# Reshaping an antibody Fv against an antibiotic biosynthesis monooxygenase

The target, an antibiotic biosynthesis monooxygenase from Actinomycetes, or possibly one domain of it: MSGEVRVLVHHHAEEPEEIRRAYHEVSSALAGVPGMLGNELLESVAGRPGFVVLSRWRDLRSFLAWEQGAEHRRSTAPLRPYQDRDLPVPYAIYQVSAAY

The starting antibody Fv, with heavy and light chains: VH: EVQLQQSGPELVQPGASVKISCKTSGYDITDHSMHWVKQSHGKSLEWIGGIYQKVGEISYKQSFKDKATLTVDKSSSTAYMELNSLTSEDSAVYYCATNKEYYWGQGTLVTVSA VL: DILLTQSPAILSVSPGERVSFSCRASQSVLGYLHWFQQRINGSPRLLIEYTDDLASGIPSRFSGSGSGTDFTLTINSVESEDIADYYCQQTAILPQTFGSGTKLEIK

Modelled complex:
Amino acid sequence: MSGEVRVLVHHHAEEPEEIRRAYHEVSSALAGVPGMLGNELLESVAGRPGFVVLSRWRDLRSFLAWEQGAEHRRSTAPLRPYQDRDLPVPYAIYQVSAAY
Amino acid sequence: EVQLQQSGPELVQPGASVKISCKTSGYDITDHSMHWVKQSHGKSLEWIGGIYQKVGEISYKQSFKDKATLTVDKSSSTAYMELNSLTSEDSAVYYCATNKEYYWGQGTLVTVSA
Amino acid sequence: DILLTQSPAILSVSPGERVSFSCRASQSVLGYLHWFQQRINGSPRLLIEYTDDLASGIPSRFSGSGSGTDFTLTINSVESEDIADYYCQQTAILPQTFGSGTKLEIK
């Protein structure tokens, strides 16, 4: 648990089903990524509309290795058009500090 | 077609304020963030700040926090930047730019007389 | 603030040559690195978004590559209309920052 990382990337589209379709396409291609523990598509149910793709990683190093690799660019291409460009910072990266 | 039309050139005295307008067409101004950029005399571009209408936030570069004020008027589809307490260091071309495919205005020259 | 260092300051090439522009970031920008063209008396125009995504309406002779801190814009066969200044921009960490630019000259 110590050192695990959570990466949140905000997404928005006029047609939400486009994001769901893109997410399933991307996630089906992510099998076997070293250090990836899983991912989820979160849909806002209150507050600001939109989606978050939450990925879970063994450590920051494994996330950065994947993010900087060519496979990341190819695999995530279907979701990139839907990243929310209208936020001051389009992502958040957290290290797990405690868990129960 | 997205267009950003900025107000014309300004010649002002030190200590004055100026308010630059950026009128948008071809999209809903509240659907995309608006950014302002300074370009001094052929030098690199400097981000001043952005107004993020969808989340109700405004972010400024620290050096512009007390210099610039960003607003948007939805009814006129116009973004504004006000620069206060002008000095010769503020003489530059100022651009507005939308995050909708990064369209830019034509620029507004501000000249602060010495 | 993230410093973007562009090199060289001036590139001078013949038509049809391949040219590359360098942009180095003072820390990782997670691929949120964009490239703009600015012709004389013009406004900046987006060429490449997110490291290597070619912008709409931009000729395929333009491409981007890189990761982390080192990024490259490439024109694989330079044309006379490509005379301009080229800038990189990062949007990963506020404040957003731009590189100092590289001027492309055609012999």
């Amino acid at each position: 648990m110590s050192g695990e990382v959570r990466v949140l990337v905000h997404h928005h589209a006029e047609e939400p089903e486009e994001i769901r379709r893109a997410y399933h396409e991307v996630s089906s291609a992510l099998a076997g990524v070293p250090g990836m523990l899983g991912n989820e598509l979160l849909e806002s149910v209150a507050g600001r509309p939109g989606f978050v793709v939450l990925s879970r990683w063994r450590d920051l190093r494994s996330f950065l290795a994947w993010e900087q690799g060519a496979e990341h660019r190819r695999s995530t291409a279907p979701l990139r058009p839907y990243q929310d460009r209208d936020l001051p910072v389009p992502y958040a990266i957290y290290q797990v500090s405690a868990a129960y | 077609e997205v267009q950003l039309q900025q107000s014309g050139p300004e010649l002002v005295q030190p200590g004055a304020s100026v308010k630059i307008s950026c009128k948008t067409s071809g999209y809903d101004i509240t659907d995309h963030s608006m950014h302002w950029v300074k370009q001094s005399h052929g030098k690199s571009l400097e981000w001043i700040g952005g107004i993020y209408q969808k989340v109700g936030e405004i972010s400024y570069k620290q050096s512009f926090k007390d210099k610039a004020t960003l607003t948007v008027d939805k009814s006129s589809s116009t973004a504004y930047m006000e620069l206060n307490s002008l000095t010769s260091e503020d003489s530059a071309v100022y651009y507005c730019a939308t995050n909708k495919e990064y369209y830019w205005g034509q620029g507004t020259l501000v000249t602060v007389s010495a | 603030d993230i410093l973007l260092t562009q090199s060289p300051a001036i590139l001078s090439v013949s038509p049809g040559e391949r040219v590359s522009f360098s942009c180095r970031a003072s820390q990782s920008v997670l691929g949120y690195l964009h490239w703009f063209q600015q012709r004389i008396n013009g406004s900046p125009r987006l060429l490449i978004e997110y490291t290597d995504d070619l912008a709409s309406g931009i000729p395929s002779r333009f491409s981007g590559s890189g990761s982390g801190t080192d990024f490259t814009l490439t024109i694989n066969s330079v044309e006379s209309e490509d005379i301009a200044d080229y800038y990189c921009q990062q949007t990963a960490i506020l404040p957003q920052t731009f590189g100092s630019g590289t001027k492309l000259e055609i012999k």

The site centers on the target's stretch from Gln83 to Tyr91, mostly loop, alongside helical residues including Glu67, Arg73 and Arg80. Numbering runs sequentially along each chain rather than following an antibody scheme. All structures and binding changes here come from computation, not experiment.

Each mutant is built on the best design so far and compared with it.

## Heavy valine 55 to aspartate, light tyrosine 50 to tryptophan

What do these changes in CDR-H2 and CDR-L2 do together? They are predicted to diminish binding and are dropped. Heavy Val55 only grazes the target's Arg48, Leu87 and Pro88, while light Tyr50 lies against its Arg85 and makes a backbone hydrogen bond to its Arg73. The mutant has no reliable placement, and either the new charge or the larger ring could be responsible.

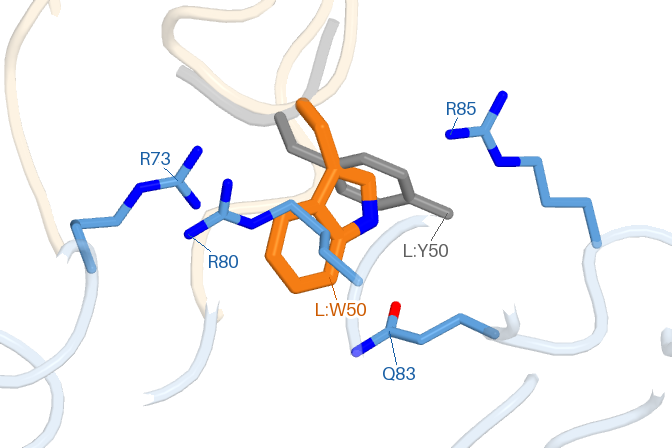
Light tyrosine 50 to tryptophan, with the old side chain gray, the new one orange, and target Arg73, Arg80, Gln83 and Arg85 blue. Only one of the repeated predictions is pictured each time, with dashes for its possible hydrogen bonds; some don't hold up in repeat predictions, and the text doesn't count them.

## Light serine 28 to lysine, light aspartate 53 to arginine

How does the light chain take two new positive charges? The mutant scores far below the starting design, which stays. Ser28 in CDR-L1 hardly reaches the target's Gln68, but Asp53 in CDR-L2 forms a salt bridge with its Arg80. Swapping that attraction for repulsion plausibly explains the uncertain docking, although the two changes cannot be separated.

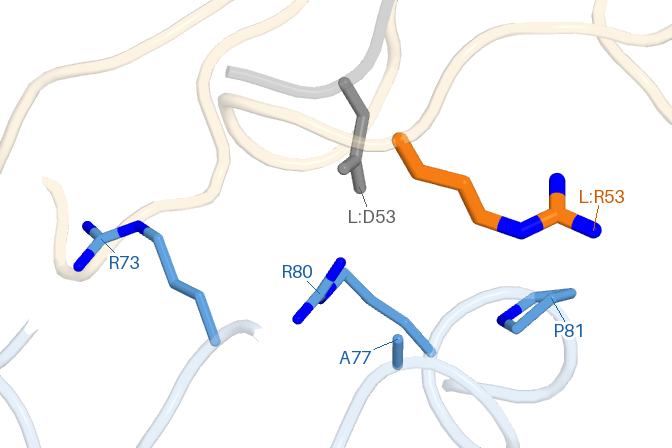
Light aspartate 53 to arginine, with target Arg73, Ala77, Arg80 and Pro81.

## Light tyrosine 32 to phenylalanine

What happens when this CDR-L1 ring loses its hydroxyl? Predicted binding is sharply diminished, so tyrosine stays. Tyr32 rests against the target's Pro90 and Tyr91, as phenylalanine should also be able to do. These contacts do not explain why the model cannot settle on a pose.

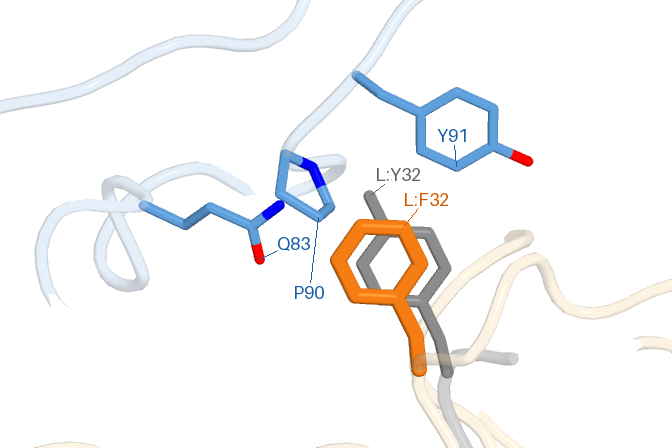
Light tyrosine 32 to phenylalanine, with target Gln83, Pro90 and Tyr91.

## Light tyrosine 32 to histidine

How does a polar ring fare at the same position? It scores far below tyrosine and is discarded, with no dependable pose. Histidine is shorter and may cover the target's Pro90 and Tyr91 poorly. Given the phenylalanine result, an aromatic ring alone seems insufficient.

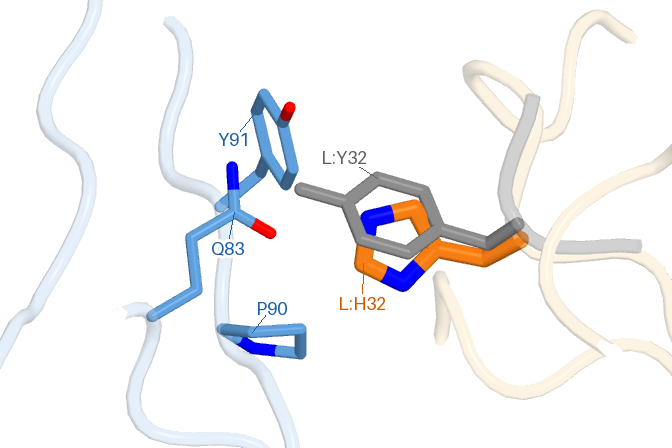
Light tyrosine 32 to histidine, beside target Gln83, Pro90 and Tyr91.

## Light leucine 30 to valine

What follows from removing one carbon in CDR-L1? The change is predicted to diminish binding greatly, and leucine remains. Leu30 nestles against the target's Glu67 and Tyr91. Valine branches closer to the backbone and probably falls short of that surface, which would fit the mutant's uncertain placement.

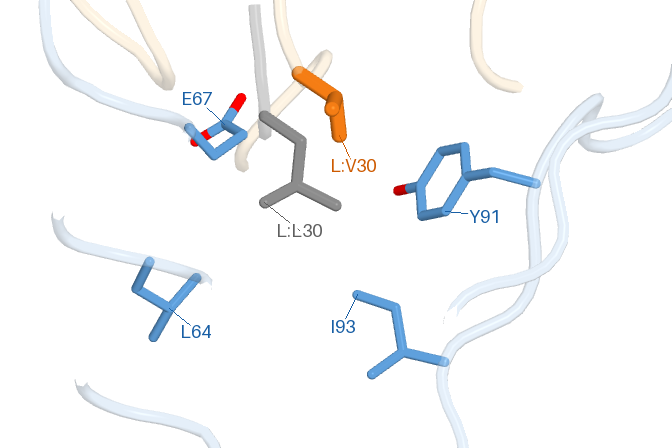
Light leucine 30 to valine, with target Leu64, Glu67, Tyr91 and Ile93.

## Light aspartate 52 to glutamate

What does a longer acid do in CDR-L2? It is predicted to boost binding, and this mutant becomes the best design so far. Asp52 forms a salt bridge with the target's Arg73, whereas Glu52 lies along Arg73 and pairs its charge with Arg80. The extra methylene apparently lets one side chain engage both arginines.

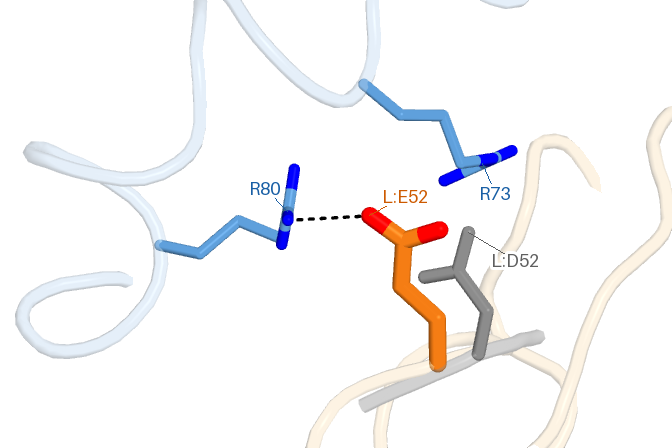
Light aspartate 52 to glutamate, with target Arg73 and Arg80.

## Light alanine 92 to phenylalanine

How does a bulky ring fare in CDR-L3? This mutant scores far below the best design so far and is set aside. Ala92 makes a backbone hydrogen bond to the target's Tyr91, which requires a close approach. Phenylalanine may crowd that spot, though no trustworthy pose is available to show it.

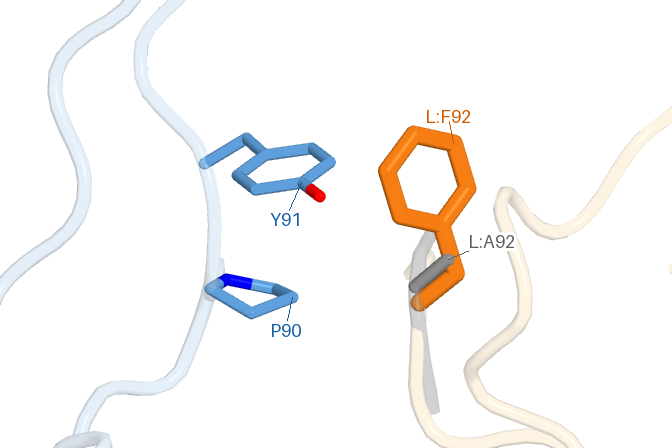
Light alanine 92 to phenylalanine, with target Pro90 and Tyr91.

## Heavy tyrosine 52 to methionine

What if a flexible chain replaces this CDR-H2 ring? The model predicts much diminished binding, so the change is dropped. Tyr52 presses against the target's Leu87 and Pro88, while the mutant cannot be placed with confidence. Methionine is hydrophobic but lacks the flat, rigid face that often suits proline.

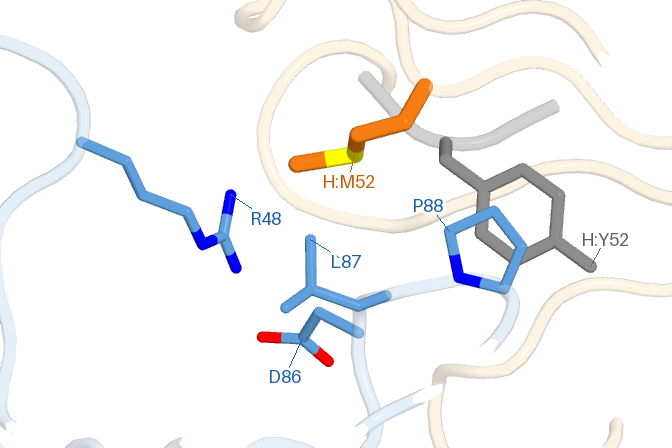
Heavy tyrosine 52 to methionine, with target Arg48, Asp86, Leu87 and Pro88.

## Light tyrosine 32 to tryptophan

What about a larger ring at light position 32? Tryptophan scores far below tyrosine and is not kept; its pose is unresolved. In the best design so far, Tyr32 hydrogen bonds to the target's Gln83 besides touching Pro90 and Tyr91. All three replacements lack its hydroxyl, suggesting that a polar tip at just this distance matters.

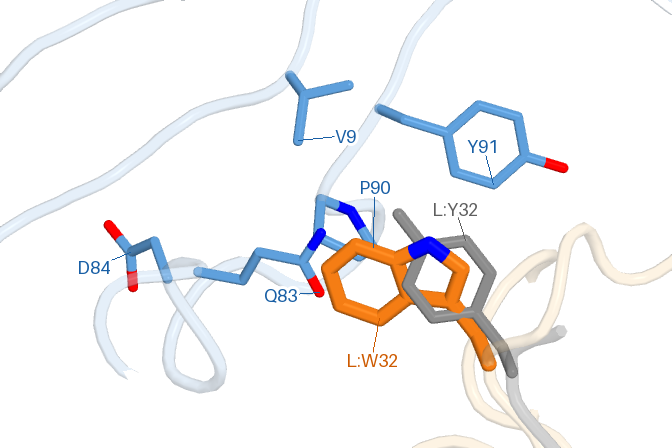
Light tyrosine 32 to tryptophan, with target Val9, Gln83, Asp84, Pro90 and Tyr91.

## Heavy tyrosine 102 to phenylalanine

Does a hydroxyl matter in CDR-H3? Removing it is predicted to diminish binding severely, and tyrosine is retained. Tyr102 only brushes the target's Arg85, yet the mutant docks unreliably. So slight a contact does not account for the loss.

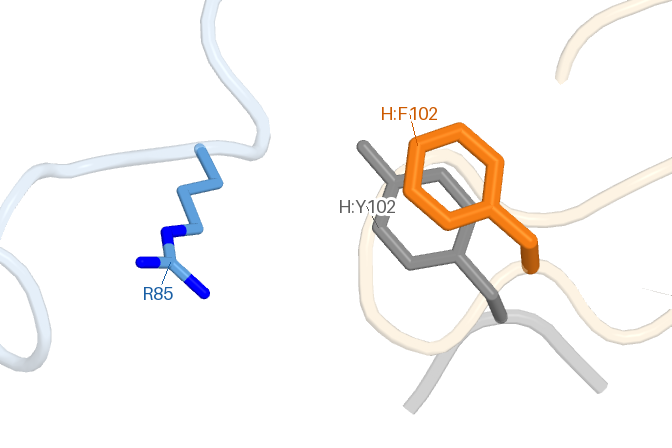
Heavy tyrosine 102 to phenylalanine, with target Arg85.

## Heavy histidine 32 to arginine

How does arginine fare in CDR-H1? The mutant scores far below the best design so far, so histidine stays. His32 sits against the target's Asp86 and hydrogen bonds to it. Arginine offers a complementary charge, but no convincing pose emerges, perhaps because it is too long for this close contact.

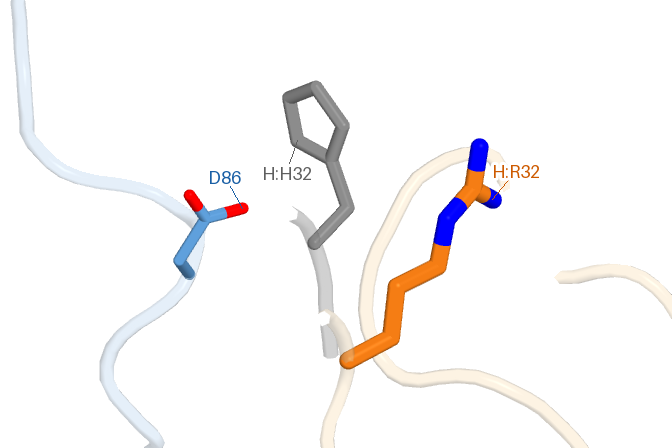
Heavy histidine 32 to arginine, with target Asp86.

## Heavy asparagine 99 to aspartate

What does turning this CDR-H3 amide into an acid do? Binding is predicted to be strongly diminished, and the change is discarded. Asn99 touches the target's Arg85 and hydrogen bonds to its backbone. The mutant's placement is uncertain, but a negative charge may be unwelcome so near the target's Asp86.

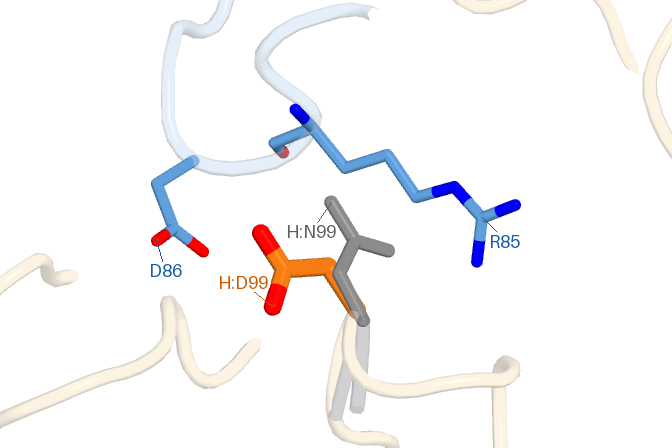
Heavy asparagine 99 to aspartate, with target Arg85 and Asp86.

## Heavy tyrosine 52 to histidine, light tyrosine 50 to tryptophan

What comes of exchanging a ring in each chain? The pair scores far below the best design so far and is dropped, lacking a credible pose. Heavy Tyr52 covers the target's Leu87 and Pro88, and light Tyr50 now lies against its Arg80 and Arg85. Histidine may be too polar or tryptophan too bulky, but neither is tested alone.

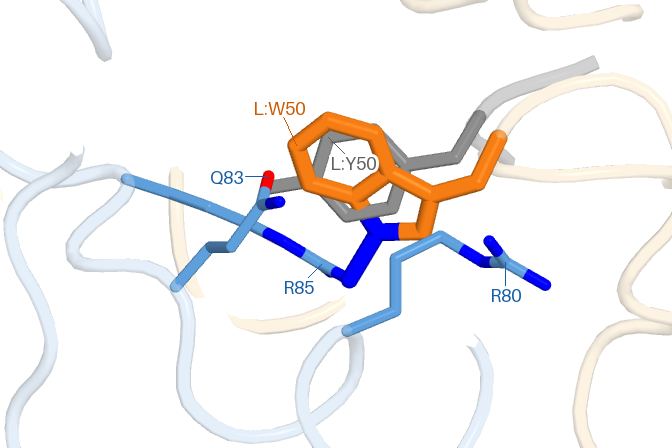
Light tyrosine 50 to tryptophan, with target Arg80, Gln83 and Arg85.

## Heavy tyrosine 52 to phenylalanine, light isoleucine 93 to glutamine

How do these CDR-H2 and CDR-L3 changes combine? Together they are predicted to boost binding, and both are carried forward. Heavy Phe52 keeps the contacts with the target's Leu87 and Pro88, and heavy Val55 now settles against Pro88 too. Light Ile93 only skims the target's Tyr91, and Gln93 makes no lasting contact. A nonpolar ring plausibly suits the leucine and proline, but the credit cannot be assigned to either change.

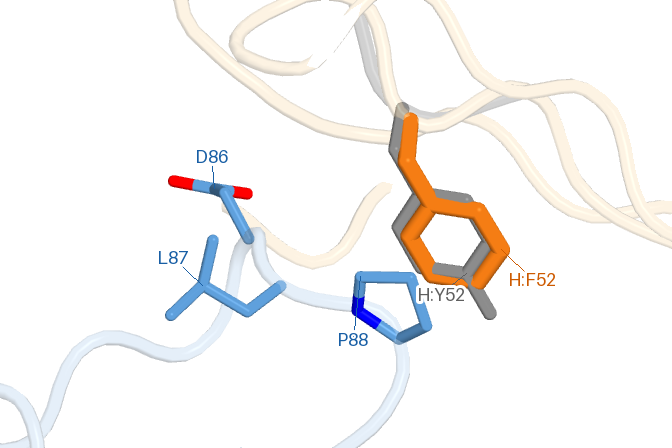
Heavy tyrosine 52 to phenylalanine, with target Asp86, Leu87 and Pro88.

## Light threonine 51 to valine

What if a methyl replaces this CDR-L2 hydroxyl? The mutant scores above the best design so far and takes its place. Both residues lean on the target's Arg73, and valine may better suit the hydrocarbon part of that side chain. The gain comes even though light Tyr32 loses its hydrogen bond to the target's Gln83, so that bond alone cannot explain the preference for tyrosine.

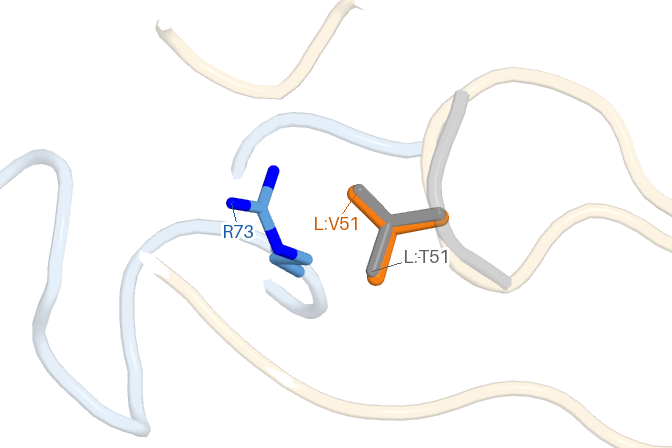
Light threonine 51 to valine, with target Arg73.

## Heavy asparagine 99 to tryptophan

How does a large ring fare at heavy position 99? It is predicted to boost binding and is kept. Trp99 gives up asparagine's hydrogen bond to the backbone of the target's Arg85 and hardly meets that residue, while light Tyr32 regains its bond to the target's Gln83. The direct contacts do not explain the gain, which may be indirect. With the Arg85 bond dispensable, aspartate's result more likely reflects its charge.

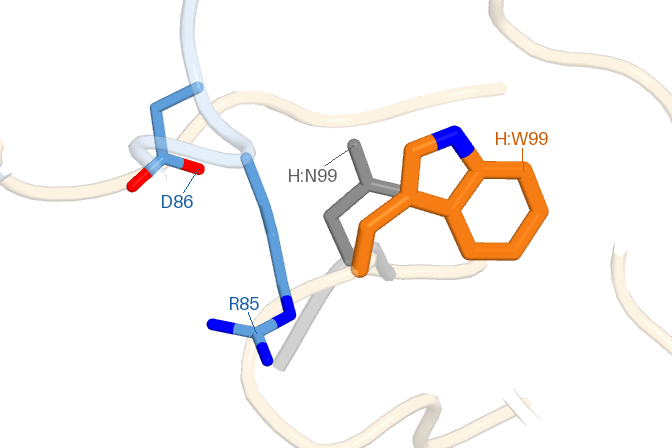
Heavy asparagine 99 to tryptophan, with target Arg85 and Asp86.

## The resulting design

The best design overall carries heavy Phe52 and Trp99 with light Val51, Glu52 and Gln93. It scores far above the start, and its interface is predicted with confidence.

Its sequence: VH: EVQLQQSGPELVQPGASVKISCKTSGYDITDHSMHWVKQSHGKSLEWIGGIFQKVGEISYKQSFKDKATLTVDKSSSTAYMELNSLTSEDSAVYYCATWKEYYWGQGTLVTVSA VL: DILLTQSPAILSVSPGERVSFSCRASQSVLGYLHWFQQRINGSPRLLIEYVEDLASGIPSRFSGSGSGTDFTLTINSVESEDIADYYCQQTAQLPQTFGSGTKLEIK

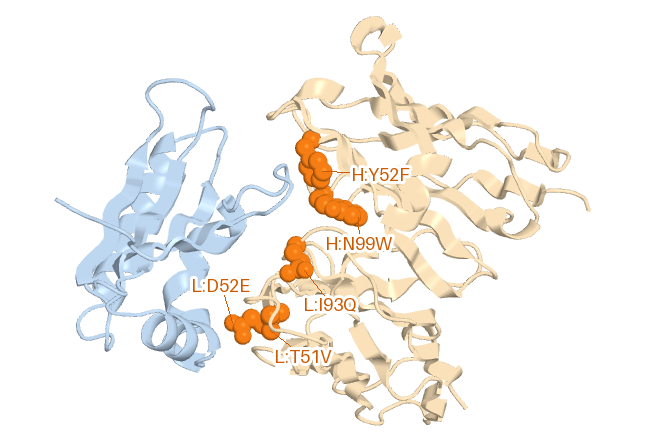
The whole final complex, with the target pale blue, the binder pale orange and side chains that differ from the start as orange spheres.

## What this target wants from a binder

Facing the target's arginines, the predictions favor acids: light Glu52 and Asp53 pair with Arg80, and light Glu49 with Arg85. Nonpolar light Val51 suits the flank of Arg73.

Along the target's loop, they favor compact hydrogen bonding from heavy His32 and Ser33 to Asp86, and a six-membered aromatic ring at heavy position 52 over Leu87 and Pro88. Heavy Lys54 adds a salt bridge to the target's Asp84, though it is never varied. Around the target's Tyr91, the preferred light residues are leucine at 30, tyrosine at 32 and small alanine at 92. Heavy position 99 does best with tryptophan and heavy 102 with tyrosine, for reasons the contacts leave open.

The predictions argue against an acid at heavy 99, long flexible side chains at heavy 32 or 52, shortening light Leu30, bulk at light 92, and removing the hydroxyl from light Tyr32 or heavy Tyr102. Arginine at light 53 and tryptophan at light 50 also look unfavorable, though both appear only alongside other changes.